# Tuning a nanobody against a bacterial HEPN domain-containing protein

The target is a bacterial HEPN domain-containing protein: MLQKDQLQELSQLKLKDAKTLLTNNSYDSSFYLCGYAIELALKARICITLQWDGYPSTRKEFQNFNSFKTHDLEILLRLSGIEKKIVMDYILEWSEVINWNPEIRYDPPGTIDKEKAQMMINSTQTILEAI

The starting nanobody, numbered sequentially along its chain, is: QVQLQESGGGLVQAGGSLRLSCAASGSDFEIYVGGWYRQAPGKEREFVATIDDDGDTSYADSVKGRFTISRDNAKNTVYLQMNSLKPEDTAVYYCAVAEYSRESRHRLITYWGQGTQVTVSS

Computed backbone of the complex, before any changes:
Amino acid sequence: MLQKDQLQELSQLKLKDAKTLLTNNSYDSSFYLCGYAIELALKARICITLQWDGYPSTRKEFQNFNSFKTHDLEILLRLSGIEKKIVMDYILEWSEVINWNPEIRYDPPGTIDKEKAQMMINSTQTILEAI
Amino acid sequence: QVQLQESGGGLVQAGGSLRLSCAASGSDFEIYVGGWYRQAPGKEREFVATIDDDGDTSYADSVKGRFTISRDNAKNTVYLQMNSLKPEDTAVYYCAVAEYSRESRHRLITYWGQGTQVTVSS
């Protein structure tokens, strides 16, 4: 189990690290970490909505919770209970982040430029404050 | 597959009114959330108003009481009635429509319009 407070703390750490990477011109990595910041925040929100102390993290803990074993931000948003709020008030920011997935780690270097990384950080910051 | 037709922009004097329309077309398409964002020169695109499939609405504080969002489900169209227009409302207004695709088994897809210019002269 990953504890709810742990997930919240890790989410903020990923955003902080993404900002540091942007400042150091590491745009691909900055963009990449933003997606994990959102994932961790959504998992913490799922714990709040379901009144769980922690999120499943081992194969045994995911038994009968296979839908929760995902990096798909849209699935996590739907499980979070706040999908309507995010789509109603933050459709712009969400549209910037929704296509993120871990496979972008295989993208060629330079796929993300400074402008795109900055937009991703700004959208991630806004979404984390709304989650 | 989904096409948005925006209309209703233009030039208007302060205190005037405009009505924006955003018609979504495509087979088996239903608007989950529809709305408008706007972008003034040199500014970031900002939230204006949204309406969901239950008719619930959300507004930016700067337009509350002056703008009214509505929808016509039979026409798959979202409307923004803009009253008491001010020069600071001058911007390009972008329609945004979110839908759940039957093909993607409930994957949320967001579509953006091309934008329509609203200019409010003093």

All structures here are computed, and every statement about binding is a prediction from a modeled interface, not a measurement.

## CDR3 and the patch around target Glu74

Problem: What happens when the nanobody takes Thr57His in CDR2 together with Arg107Gln in CDR3?

Solution: The pair is predicted to impair binding severely. In the starting design, Thr57 only grazes target Met88, while Arg107 forms salt bridges with target Asp72 and Glu74. The candidate has no reliable bound structure. Losing the positive charge is a plausible cause, but the mutations cannot be judged separately.

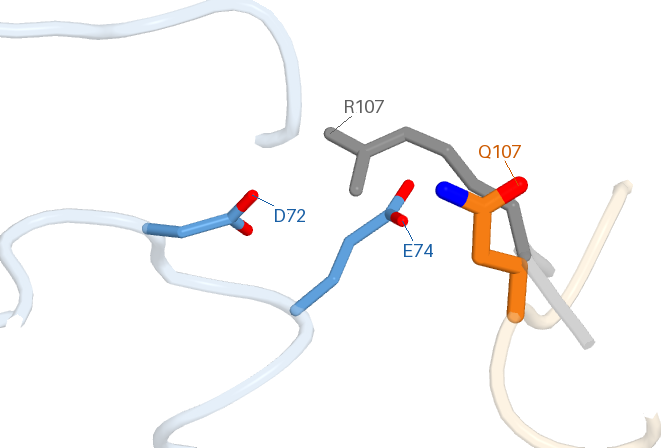
Arg107Gln, with the old side chain in gray, the new one in orange, and target Asp72 and Glu74 in blue. Dashes in these pictures mark polar contacts in a single prediction; the text follows the consensus of the predictions, so the two can differ.

Problem: How do His106Arg and Leu108Ile, both in CDR3, affect the design?

Solution: Predicted binding is essentially unchanged, so the starting design remains the current lead. The backbone of His106 hydrogen-bonds to target Arg78, which Arg106 merely brushes. Ile108 keeps leucine's backbone hydrogen bond to target Glu74, while its packing shifts from target Val87 to Glu83. These changes may be minor, or they may offset each other.

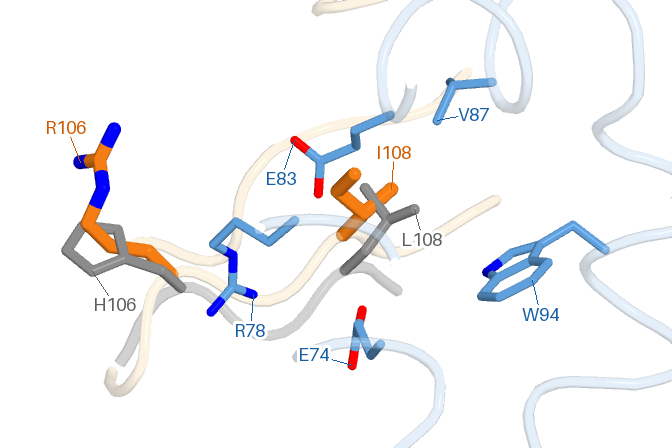
Leu108Ile and His106Arg with target Glu74, Arg78, Glu83, Val87 and Trp94.

Problem: What does Arg107Lys, an exchange of positive side chains in CDR3, do?

Solution: It is predicted to impair binding. Arginine's salt bridges to target Asp72 and Glu74 disappear, and lysine hardly reaches Glu74. Charge alone seems insufficient: arginine's longer reach and broad guanidinium group probably suit these carboxylates better.

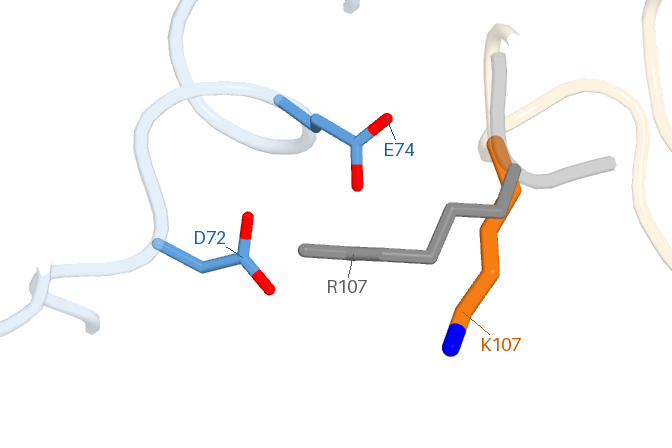
Arg107Lys beside target Asp72 and Glu74.

Problem: What about a short, neutral amide at the same position, Arg107Asn?

Solution: This mutation, too, is predicted to impair binding. Asn107 makes only glancing contact with target Glu74 and Arg78, and the salt bridges are gone. Together with lysine, it suggests that the site needs both arginine's charge and its shape.

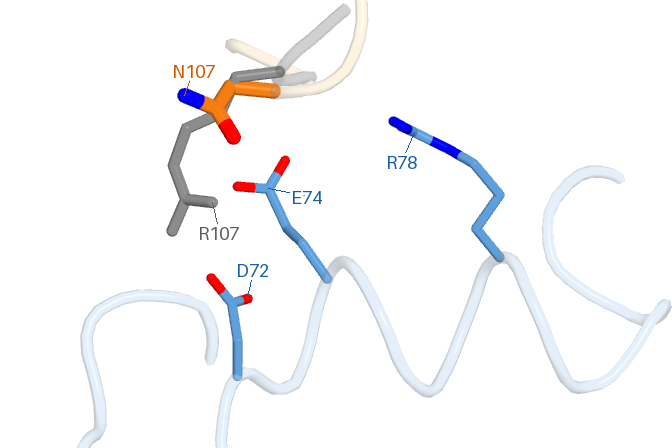
Arg107Asn with target Asp72, Glu74 and Arg78.

## CDR2 and target Lys84, Met88 and Asp89

Problem: How does the nanobody respond to Thr50Lys in CDR2?

Solution: The change is predicted to impair binding greatly. Thr50 rests against target Met88 and hydrogen-bonds to its backbone, whereas the lysine candidate finds no dependable placement. A long, charged side chain probably cannot fit where a compact hydroxyl approaches the target's main chain.

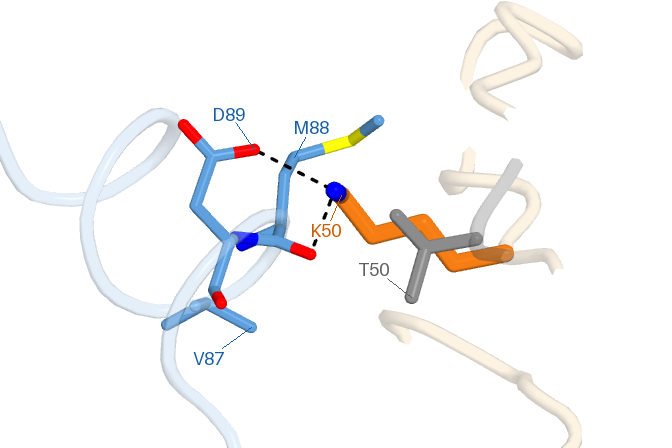
Thr50Lys near target Val87, Met88 and Asp89.

Problem: What follows from Asp52Glu, which lengthens a CDR2 side chain and keeps its charge?

Solution: Binding is predicted to be sharply impaired. Asp52 lies against target Lys84 and Met88 and forms a salt bridge with that lysine. No trustworthy complex emerges with glutamate, so its contacts are unknown. One extra methylene may be enough to misplace the carboxylate in a snug site.

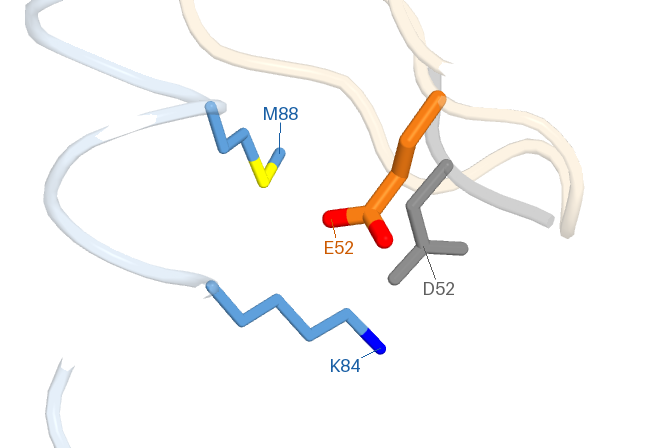
Asp52Glu beside target Lys84 and Met88.

Problem: What is the effect of Ser58Phe, further along CDR2?

Solution: It is predicted to impair binding heavily. Ser58 hydrogen-bonds to target Asp89, and with phenylalanine the nanobody cannot be placed with confidence. The ring has no hydrogen-bond donor to offer the carboxylate, and its rigid bulk may also crowd the interface.

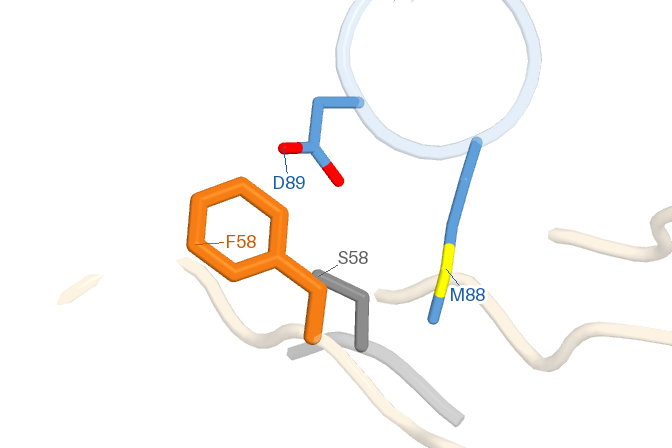
Ser58Phe with target Met88 and Asp89.

Problem: How does a candidate combining Thr50Glu in CDR2 and Tyr100Phe in CDR3 fare?

Solution: Together they are predicted to impair binding severely, and the bound arrangement is uncertain. Charged glutamate cannot donate a hydrogen bond to the backbone of target Met88 as threonine can. Phenylalanine lacks the hydroxyl with which Tyr100 bonds to target Glu83. Either change, or both, could be responsible.

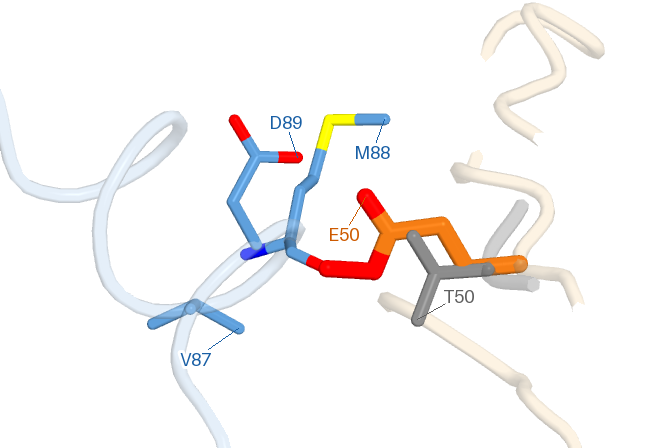
Thr50Glu near target Val87, Met88 and Asp89.

Problem: Where does Ser58Asn, a polar exchange in CDR2, leave the design?

Solution: Asparagine is predicted to impair binding. It preserves serine's hydrogen bond to target Asp89, so the local contact does not explain the result. Elsewhere, nanobody Tyr32 loses its packing against target Val87, which may reflect a shift in how the nanobody sits.

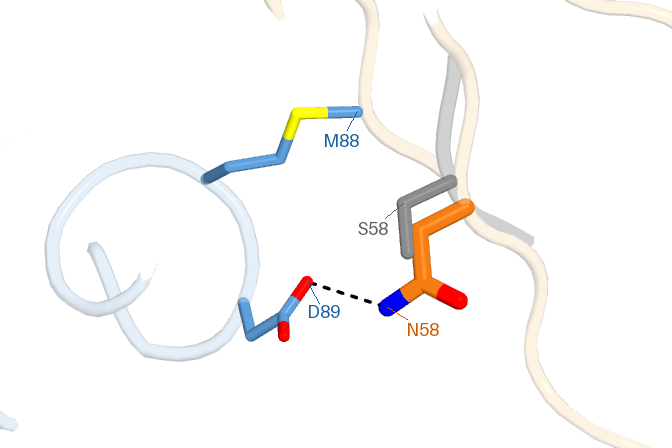
Ser58Asn beside target Met88 and Asp89.

Problem: What if CDR2 takes a hydrophobic ring through Thr50Phe?

Solution: The prediction is greatly impaired binding. Threonine's hydrogen bond to the backbone of target Met88 is no longer possible, and no convincing complex forms. Positive, negative and aromatic replacements have all fared poorly here, though glutamate came with another mutation. Threonine's small size and hydroxyl are likely what matter.

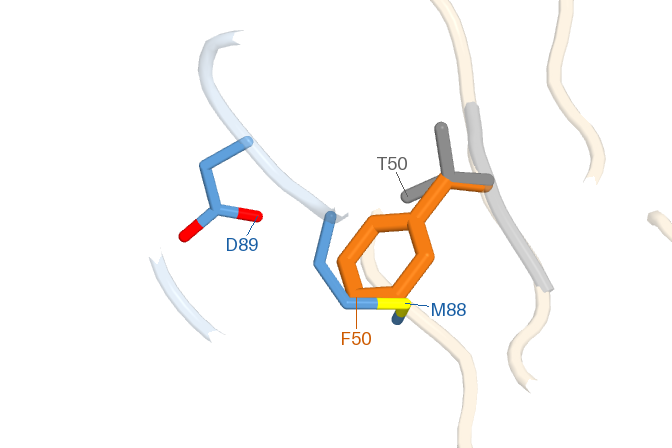
Thr50Phe, laid onto the earlier design's pose, with target Met88 and Asp89.

Problem: What comes of Ser58Tyr, which puts this CDR2 hydroxyl on an aromatic ring?

Solution: Tyrosine is predicted to impair binding severely. As with phenylalanine, the model settles on no reliable structure. The ring probably carries the hydroxyl too far out to reproduce serine's bond with target Asp89, while adding bulk that cannot bend away.

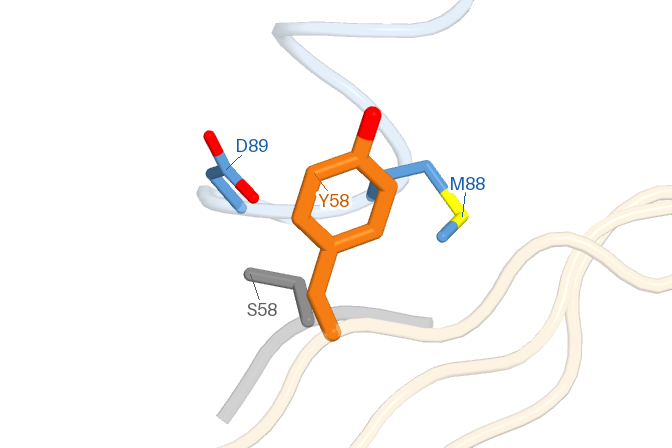
Ser58Tyr near target Met88 and Asp89.

Problem: How does Ser58Arg behave at the same CDR2 position?

Solution: It is predicted to improve binding, and this candidate becomes the current lead. The hydrogen bond to target Asp89 gives way to a salt bridge, and Arg58 also lies against target Met88. Elsewhere, nanobody Tyr32 gains packing and a hydrogen bond with target Glu83, and nanobody Thr110 meets target Ser95. Length is evidently acceptable here, probably because arginine is flexible and ends in a complementary charge.

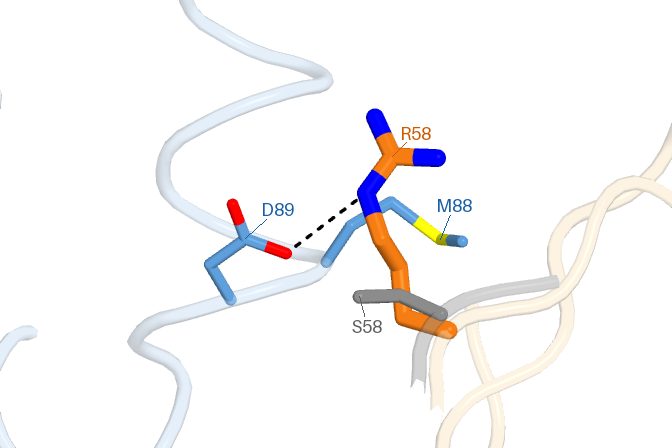
Ser58Arg with target Met88 and Asp89.

Problem: With Arg58 in place, what do Asp52Pro in CDR2 and Ala98Leu in CDR3 do?

Solution: The combination is predicted to impair binding greatly. Pro52 still touches target Lys84 and Met88 but cannot form the salt bridge. Leu98 presses against target Val87 and Ile91, which alanine scarcely reached, and nanobody Leu108 gains contact with target Glu83. Meanwhile, nanobody Tyr32 loses its hold on target Glu83 and Lys84. The added packing apparently cannot cover the losses, though neither mutation is tested alone.

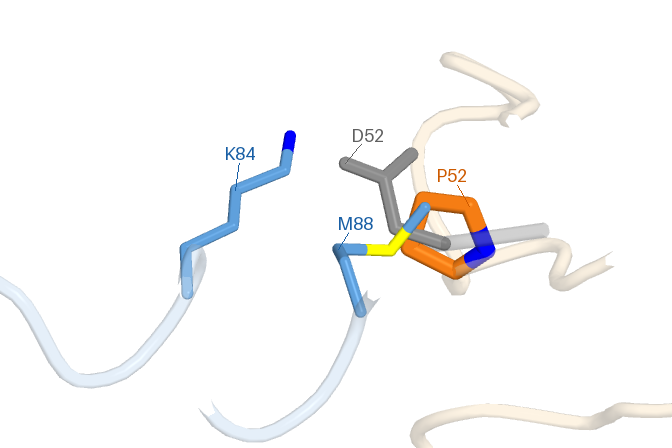
Asp52Pro beside target Lys84 and Met88.

Problem: What results from Tyr32Ser in CDR1 paired with Arg58Ile in CDR2?

Solution: Binding is predicted to be severely impaired, with no dependable complex to inspect. In the current lead, Tyr32 hydrogen-bonds to target Glu83 and leans on both Glu83 and Lys84. Serine is probably too short for that, and isoleucine cannot replace arginine's salt bridge to target Asp89. Each mutation's share is unknown.

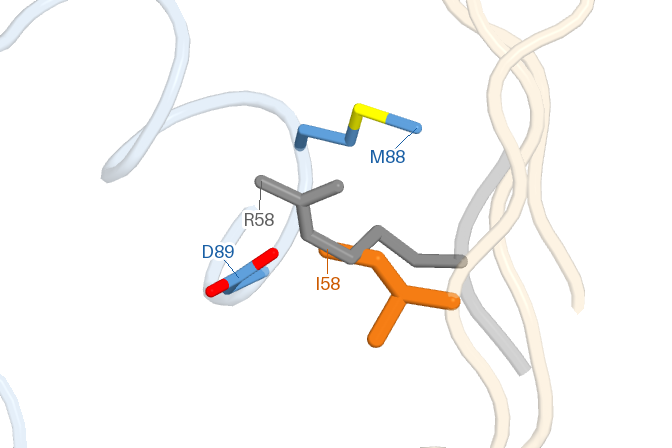
Arg58Ile near target Met88 and Asp89.

## CDR3 along target Glu83, Val87 and Ser95

Problem: How do the CDR3 mutations Tyr100His and His106Lys play out together?

Solution: They are predicted to improve binding, and both join Arg58 in the current lead. His100 keeps tyrosine's hydrogen bond to target Glu83 but gives up its packing against target Arg78 and Glu83. Lys106 loses the backbone hydrogen bond to target Arg78 and only skims that residue and Glu74.

The gains appear elsewhere. Nanobody Leu108 now contacts target Glu83, nanobody Thr110 trades packing against target Ser95 for a hydrogen bond, and framework Trp112 also bonds to that serine. The loop may be settling into a better position, but neither mutation can take the credit alone.

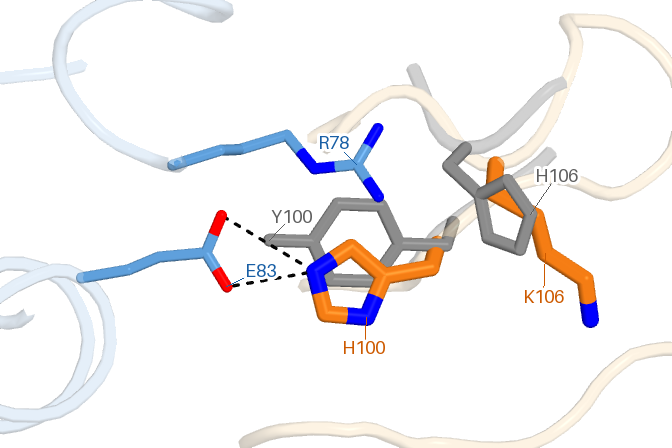
Tyr100His and His106Lys with target Arg78 and Glu83.

Problem: What does Leu108Met, an exchange of hydrophobic residues in CDR3, change?

Solution: Methionine is predicted to impair binding. It keeps the backbone hydrogen bond to target Glu74 and the contact with target Val87, but loses leucine's packing against Glu74 and Glu83. Nanobody Arg107 also loses its salt bridges, and Thr110 its hydrogen bond to target Ser95. A branched side chain may brace this stretch of loop, which would fit the earlier tolerance of isoleucine alongside His106Arg.

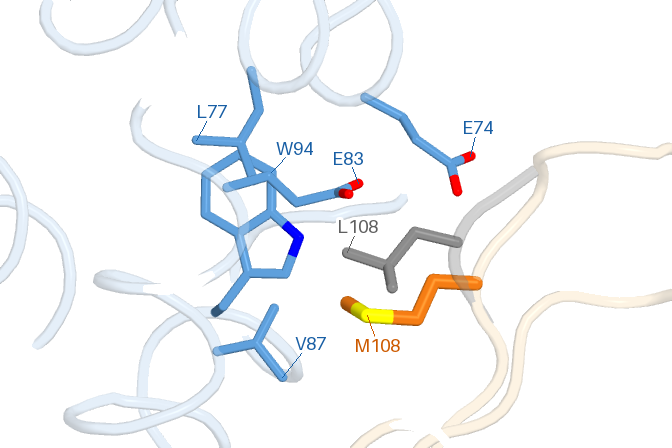
Leu108Met among target Glu74, Leu77, Glu83, Val87 and Trp94.

Problem: What if Leu108Met comes with Arg105Gly, also in CDR3?

Solution: This pair is likewise predicted to impair binding relative to the current lead. Arg105 only brushes target Arg78, and glycine makes no lasting contact. Met108 sheds the same packing as before, while hydrogen bonds vanish from nanobody Tyr32 to target Glu83 and from nanobody Thr110 to target Ser95. Since methionine alone gives a similar outcome, it could account for this one.

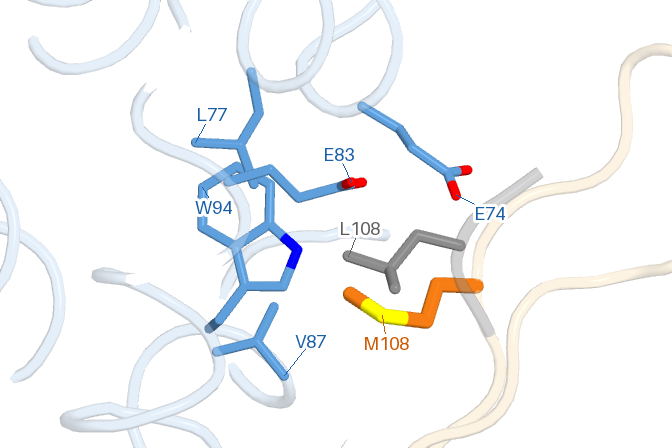
Leu108Met with target Glu74, Leu77, Glu83, Val87 and Trp94.

Problem: How does the design respond to Thr110Ala, toward the base of CDR3?

Solution: The mutation is predicted to impair binding greatly. Thr110 sits against target Ile91 and hydrogen-bonds to target Ser95, whereas alanine hardly reaches either. Framework Tyr37 also loses its hydrogen bond to the backbone of target Leu92, although nanobody Arg58 gains packing against target Asp89. Threonine's combination of methyl and hydroxyl seems well matched to this partly greasy, partly polar spot.

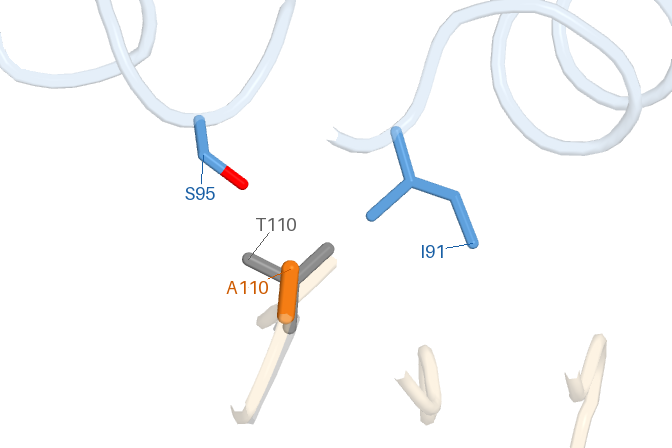
Thr110Ala beside target Ile91 and Ser95.

## The whole interface

The best design carries Ser58Arg, Tyr100His and His106Lys, which together are predicted to improve binding greatly over the start, with a confidently modeled interface.

Its sequence is: QVQLQESGGGLVQAGGSLRLSCAASGSDFEIYVGGWYRQAPGKEREFVATIDDDGDTRYADSVKGRFTISRDNAKNTVYLQMNSLKPEDTAVYYCAVAEHSRESRKRLITYWGQGTQVTVSS

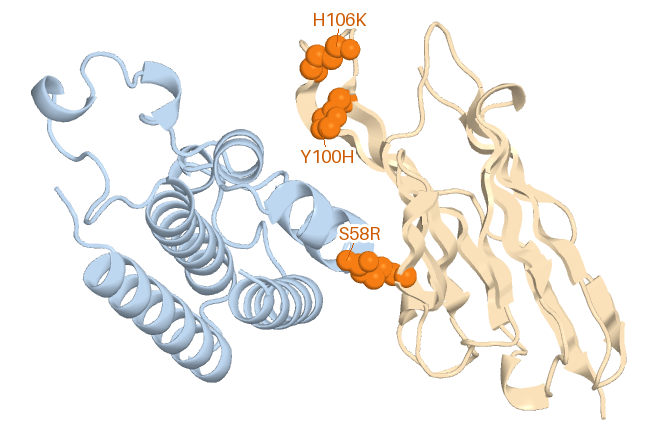
The final complex, with the target in pale blue, the nanobody in pale orange, and side chains that differ from the start as orange spheres.

The predictions favor a binder that covers the target's hydrophobic Val87, Met88, Ile91 and Leu92. Nanobody Val33 and Ala96 contribute, along with framework Tyr37, Arg45 and Trp112, though none of these is varied here.

Around that patch, they favor complementary charges with suitable reach: arginine at 107 for target Asp72 and Glu74, arginine at 58 for target Asp89, and aspartate at 52, beside nanobody Asp53, for target Lys84. Threonines at 50 and 110 supply close packing and hydrogen bonds, and a branched hydrophobic residue suits 108. Nanobody Tyr32 and His100 offer hydrogen bonds to target Glu83, with the histidine supported only in combination with Lys106.

The predictions argue against larger residues at nanobody position 50, glutamate at 52, aromatic rings or asparagine at 58, lysine or asparagine at 107, methionine at 108 and alanine at 110. Against this target, they favor matching side-chain length and shape as carefully as charge.